# Mutating a nanobody against a bacterial FAS1 domain-containing protein

Target, a bacterial FAS1 domain-containing protein: MTLLRKTALALMMSGLVATPALAGHHEGKDKAVGTIVDVAAGNADFETLVAAVKAAGLVETLSGEGPFTVFAPTDEAFATLPAGTLESLLKPENKDQLVSILTYHVVSGKVKAADVVKMDSATTVNGQSADITVMGDTVRIDGATVTATDIYASNGVIHVIDTVIIPD

Starting nanobody, numbered sequentially along its chain: QVQLVESGGGLVQPGGSLRLSCAASRSTLSKMVVGWYRQAPGKERESVASHLSKTIILYADSVKGRFTISRDNAKNTVYLQMNSLKPEDTAVYYCTTLNQRVGVRSWGQGTQVTVSS

Here is the predicted structure of the unmutated complex.
Amino acid sequence: MTLLRKTALALMMSGLVATPALAGHHEGKDKAVGTIVDVAAGNADFETLVAAVKAAGLVETLSGEGPFTVFAPTDEAFATLPAGTLESLLKPENKDQLVSILTYHVVSGKVKAADVVKMDSATTVNGQSADITVMGDTVRIDGATVTATDIYASNGVIHVIDTVIIPD
Amino acid sequence: QVQLVESGGGLVQPGGSLRLSCAASRSTLSKMVVGWYRQAPGKERESVASHLSKTIILYADSVKGRFTISRDNAKNTVYLQMNSLKPEDTAVYYCTTLNQRVGVRSWGQGTQVTVSS
């Protein structure tokens, strides 16, 4: 805090401080929040999702420009898969199937909760569409209930779901 | 709630083949995750094959390449084709379903498969 609070700079830290950036902050605020991957990695509820994204080789993709909307299963959501399923999907020989599942949780664009409730379906990055059902205050994507919404990241938005959704 | 009845088990020589069937009633299998588990005497029940969807099908390493799970939604039936059977495949085989929308898992009664020389 000291040198960044030092003057003489009027915040002109061309000299790099450990926190990286000084000038041209178009979406610098988004950098402070971090990408979808950064936000998920910083949340203890998404340890399994982050491990799966890494195993699928999707970190670079989901750290890109986006924008992305991610329907993020919690660790408890992954625990509802049949026993042994997650361990099998994490094996290198099953990577294509893991990618298929994970990209089924991703929609291109920044789709806020207010938009989701108007939709009958969402076309995912997987290429298949997931069904959207709204019953009173409850929103479902396929069979998963959305339990939290509009968690913003620098490159998109996260909605939390209570079950892993599976592409056909 | 779905009810499951397995059939097709029996005694077979090593190298032989069997086709297990699992007929479902009271609910359709479509949109359910289906699978086969087995339990050998003195061992824990283990997953053999899981059919999460048409594109997501998983097998235990011990049966990969020899066993094939499939489903026929028109007949509301799940199959396990077992080829190149080994004595180590001797077990009671159980069909199972998971309805993810309500979190309910159902099991069949099991069918015995015995592979002996």

All structures and binding outcomes here were predicted, and none came from experiment.

## I56M

I56M, in CDR2, made a far poorer predicted binder than the starting design. The isoleucine had packed against Q97 and I101 in a target helix, whereas the methionine variant could not be placed reliably. Both side chains are hydrophobic, so isoleucine's compact, branched shape may have mattered.

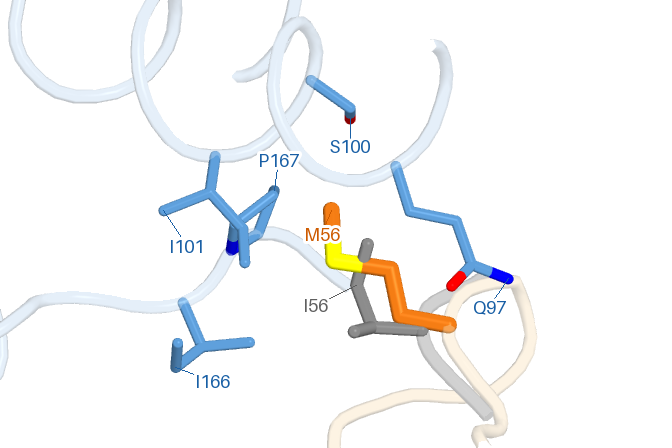
I56M beside target Q97, I101 and I166, with the old side chain gray, the new one orange and target residues blue. The close-ups each come from a single predicted structure, whose polar contacts are dashed; the text goes by what most predictions agree on, which may be fewer bonds.

## V33I

With V33I in CDR1, the modelled interface improved greatly, and this variant became the working design. Both valine and isoleucine lay against P82 in a target loop, while binder Q100 lost its contact with target T163. The extra carbon may have covered the nonpolar proline ring more fully, although the contacts alone did not explain so large a gain.

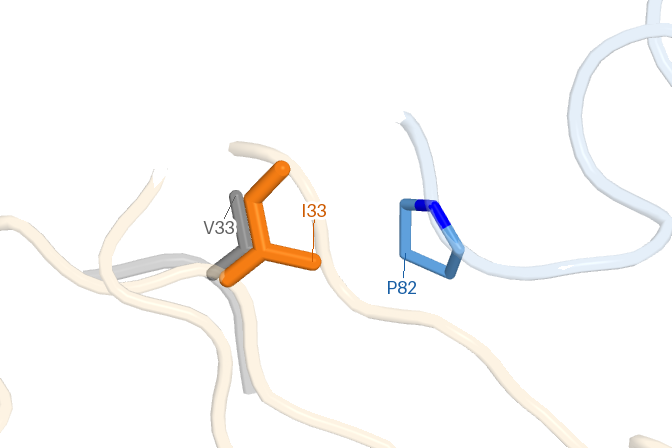
V33I next to target P82.

## L52R/Y59S

The CDR2 pair L52R/Y59S was strongly disfavored by the calculation. Binder L52 had rested on target T85 and I166, and Y59 had only grazed target S88. The variant yielded no dependable pose. A long, charged arginine plausibly suited the leucine's largely nonpolar site badly, but the two mutations were not separated.

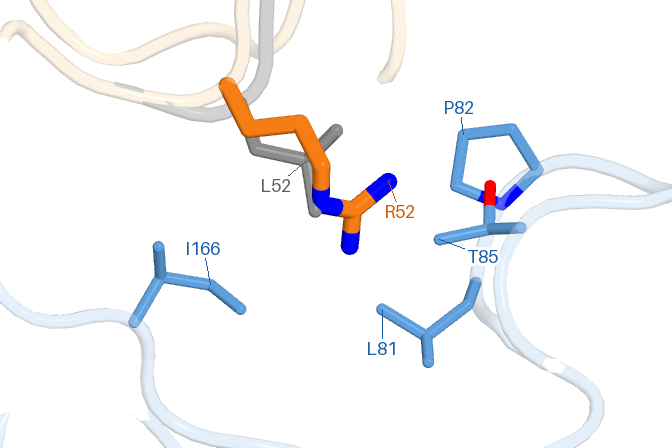
L52R overlaid on the earlier design's pose, with target L81, P82, T85 and I166.

## L58N

L58N ranked far worse than the working design. This CDR2 leucine had spanned T85, S88 and L89 along a target helix. Asparagine kept only S88, to which it made a hydrogen bond. Nearby, binder I57 lost its backbone hydrogen bond to target Q97, and binder T55 stopped packing against target D168, although binder S50 gained contact with target P82. One new polar bond apparently could not replace the broad hydrophobic contact that helped seat the loop.

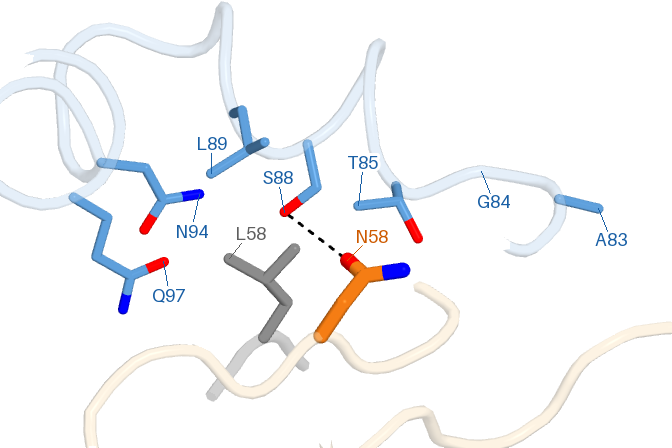
L58N among target T85, S88, L89 and Q97.

## S53K/Y59K

Introducing S53K/Y59K into CDR2 made the modelled interface deteriorate sharply. Binder S53 had hydrogen-bonded to the backbone of target P167 and packed against D168, while binder Y59 lay at the margin by target S88. No trustworthy arrangement emerged with the lysines. Lysine might seem a natural partner for aspartate, but it may have been too long to replace serine's close backbone bond. The change at 59 could also have contributed.

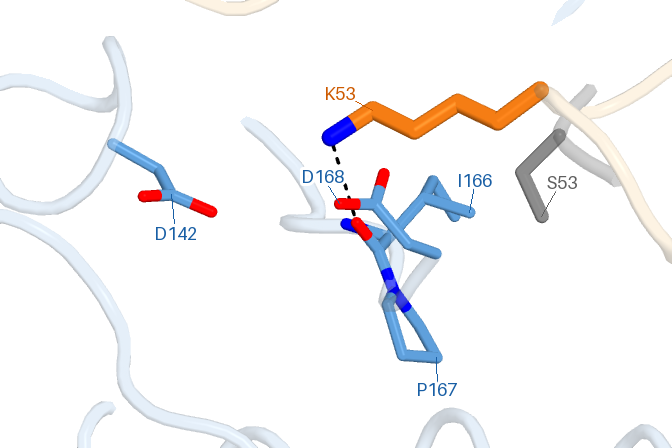
S53K near target I166, P167 and D168.

## I56W

I56W was computed to be highly unfavorable. In the working design, the isoleucine contacted target Q97, I101 and I166, and with tryptophan the binding geometry was left uncertain. Together with the methionine result, this suggested a site that was selective for shape and gained nothing from added hydrophobic bulk.

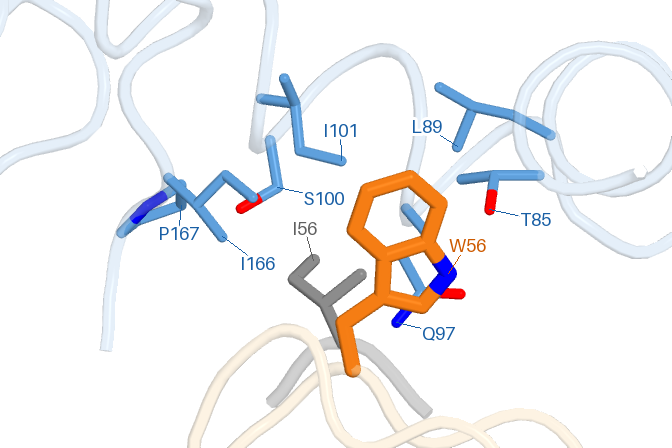
I56W with target Q97, I101, I166 and P167.

## R101S

R101S, in CDR3, ranked about level with the working design and was not carried forward. The arginine had packed against target G143 while lying near the like charge of target R140. Serine only brushed those two residues. Lost packing and relieved repulsion may have cancelled, or neither may have mattered much.

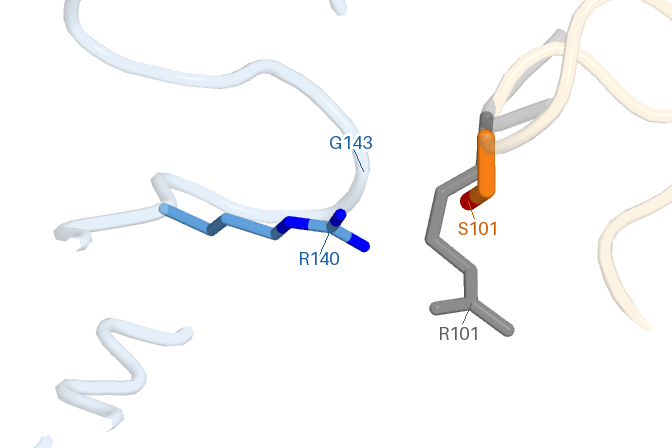
R101S beside target R140 and G143.

## G103R

G103R gave a better predicted binder and joined V33I in the working design. The CDR3 glycine had made no consistent contact with the target. Arginine packed against target T80 and hydrogen-bonded to the backbone of target D162, and binder Q100 regained target T163. Arginine's long stem and hydrogen-bond-donating tip probably let it use a surface that glycine could not reach.

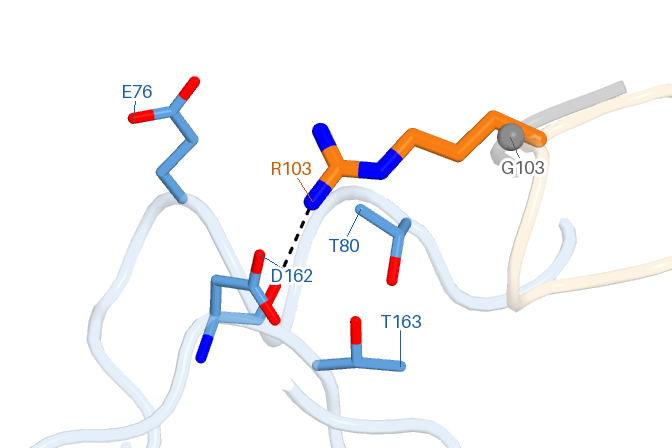
G103R near target E76, T80, D162 and T163.

## I56H/R103Y

The calculation heavily disfavored I56H/R103Y. Histidine kept the isoleucine's contacts with target Q97, I101, I166 and P167, and added hydrogen bonds to target S100 and the P167 backbone. Tyrosine still lay against target T80 but lacked the arginine's bond to target D162. Binder L52 also lost target I166. Either mutation could have been responsible, and the extra hydrogen bonds did not rescue the pair.

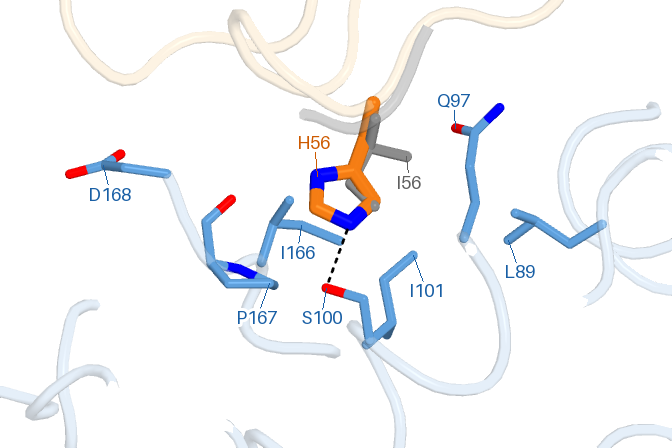
I56H among target Q97, S100, I101, I166 and P167.

## L98H/Q100L

The CDR3 pair L98H/Q100L was favored by the calculation, and both mutations entered the working design. Histidine retained the old leucine's packing against target P82. The new leucine at binder position 100 kept target T163 and also reached target L81, a sensible hydrophobic partner. Meanwhile, binder I56 lost target I166, and binder R101 no longer lay close to target R140. The added nonpolar contact offered a plausible explanation, but neither mutation was tested alone.

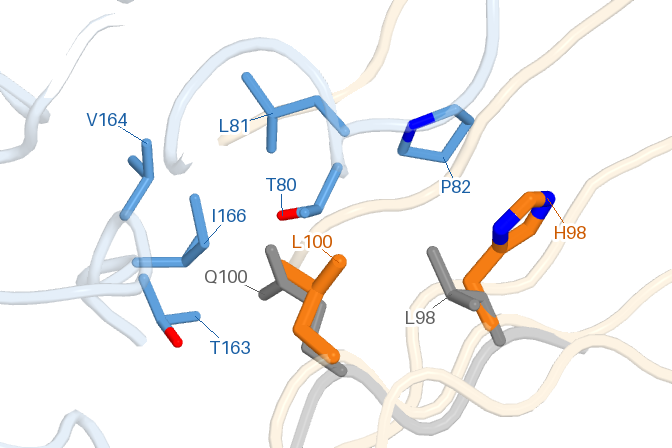
L98H and Q100L with target L81, P82 and T163.

## L52S/L100Y

L52S/L100Y produced a much poorer predicted binder. Serine at 52 lost target T85 and kept only a glancing contact with target I166. Tyrosine at binder position 100 packed against target V164 instead of L81 and T163. Both leucines' contacts were thus disrupted, perhaps because one replacement was too small and the other too bulky.

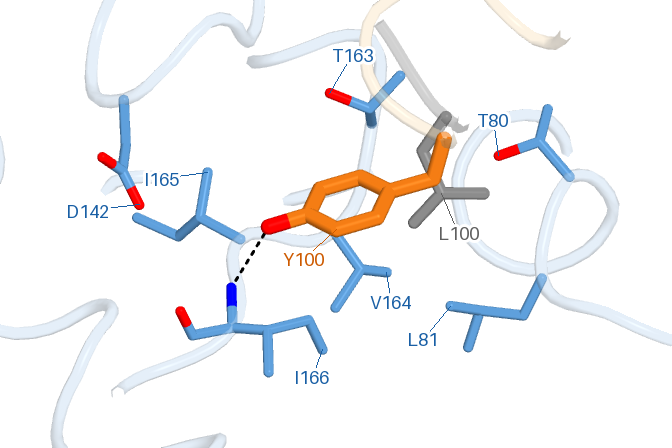
L100Y near target L81, T163 and V164.

## L100T/R103N

L100T/R103N ranked worse than the working design. Threonine gave up the leucine's packing against target L81 and T163, making only faint contact with target T80 and T163. Asparagine stayed against target T80 but did not bond to the target D162 backbone. Binder H98 picked up target L81, apparently without making up the difference. Both new CDR3 side chains may simply have been too short.

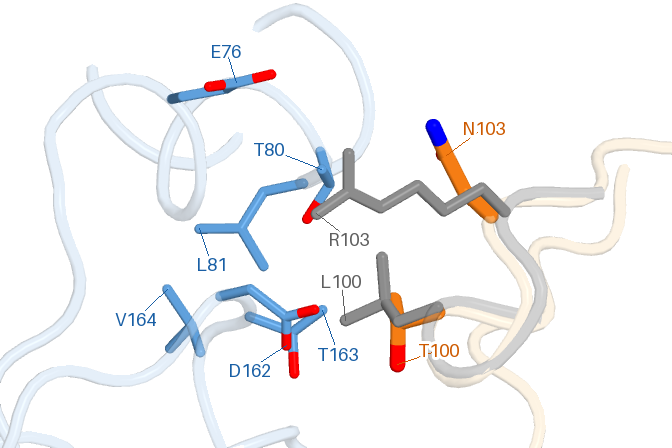
L100T and R103N with target T80, L81, D162 and T163.

## I56F/L58Y

With I56F/L58Y, the modelled interface deteriorated severely. Phenylalanine kept target I101 but exchanged Q97 and P167 for T85 and L89, which binder L58 had covered. Tyrosine kept target T85 and S88, losing L89 and gaining G84. The backbone hydrogen bond to target Q97 passed from binder I57 to T55, and binder S53 and T55 both stopped packing against target D168. The two rings seemed to have pushed CDR2 out of its earlier alignment.

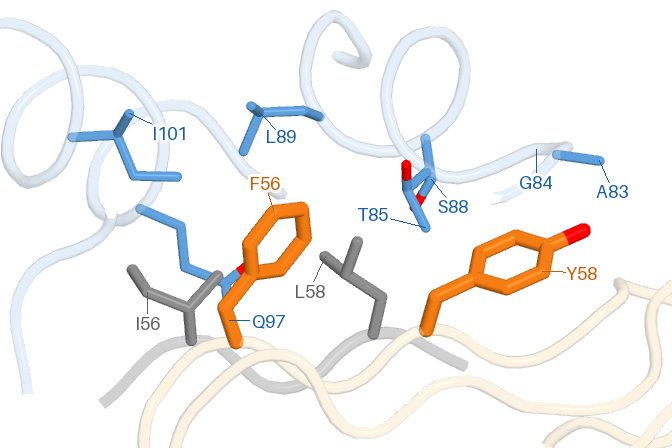
I56F and L58Y among target T85, S88, L89, Q97 and I101.

## L52Y/R101K

L52Y/R101K was computed to be unfavorable. Tyrosine hydrogen-bonded to target T85 and reached target P82, but lost target I166, which binder I56 now contacted. Lysine scarcely met target G143, against which the arginine had packed. Because serine had been tolerated at binder position 101, the tyrosine was the likelier cause, though this was not isolated.

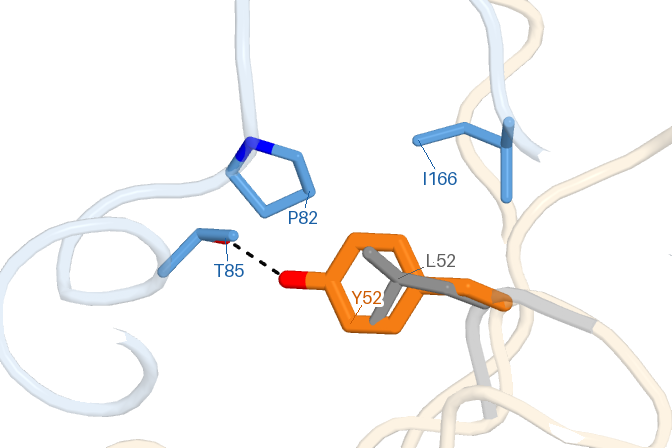
L52Y beside target P82, T85 and I166.

## V104E/R105E

V104E/R105E ranked better, and both CDR3 mutations were kept. Neither position made a persistent target contact in the working design or in the variant, so the contacts did not explain the gain. An indirect effect of the added negative charge, perhaps on loop conformation, remained conjecture.

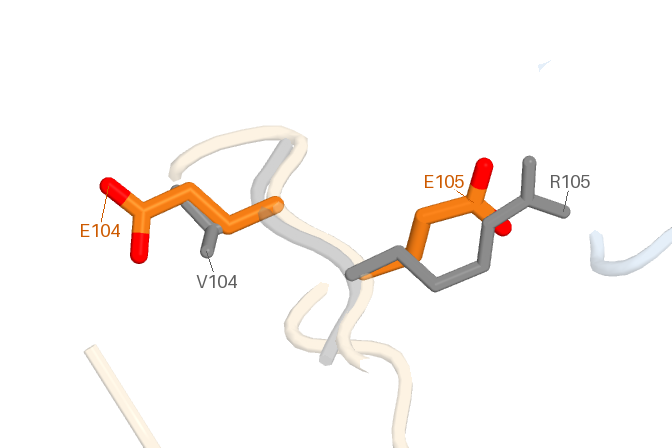
V104E and R105E, with no target residue close enough to be drawn.

## The resulting design

The best design overall carried V33I/L98H/Q100L/G103R/V104E/R105E. It was a far better predicted binder than the starting nanobody, and its interface was modelled with confidence.

Final sequence: QVQLVESGGGLVQPGGSLRLSCAASRSTLSKMIVGWYRQAPGKERESVASHLSKTIILYADSVKGRFTISRDNAKNTVYLQMNSLKPEDTAVYYCTTHNLRVREESWGQGTQVTVSS

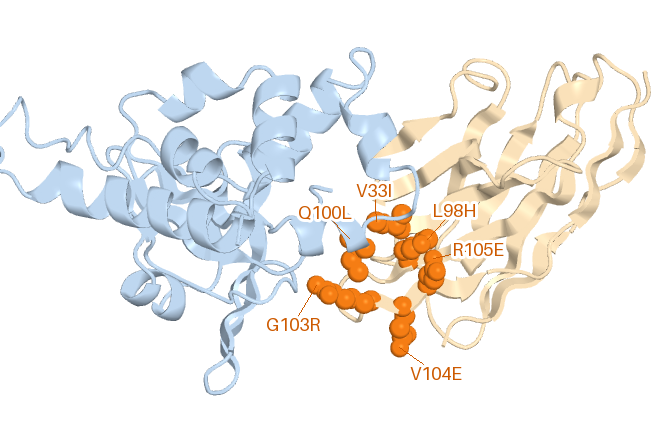
The whole final complex, with the target pale blue, the binder pale orange and side chains that differ from the start as orange spheres.

## What this target wants from a binder

The predictions favored leaving CDR2 intact, with medium-sized, branched hydrophobic side chains at its core. Binder L52 covered target T85 and I166, I56 met target Q97, I101 and P167, and L58 lay across target T85, S88, L89 and N94. Small polar S53 and T55 bonded to the target's terminal backbone at P167 and D168, while the binder's I57 backbone bonded to target Q97.

Around the target's T80 to P82 stretch, the calculation preferred isoleucine at binder position 33 and a long hydrogen-bond donor, arginine, at 103. Leucine at 100 with histidine at 98 was favored as a pair, as were glutamates at 104 and 105. Binder position 101 tolerated serine. The unmutated framework also made contacts, with binder Y37 bonding to the target A83 backbone and binder D61 and K64 forming salt bridges with target K91 and E93, respectively.

The predictions argued against aromatic, polar or charged replacements for the CDR2 hydrophobic residues, against even methionine at 56, and against shortening 100 and 103 together. Much of that evidence came from paired mutations, but it consistently suggested that a new hydrogen bond was not worth disturbing well-fitted nonpolar packing.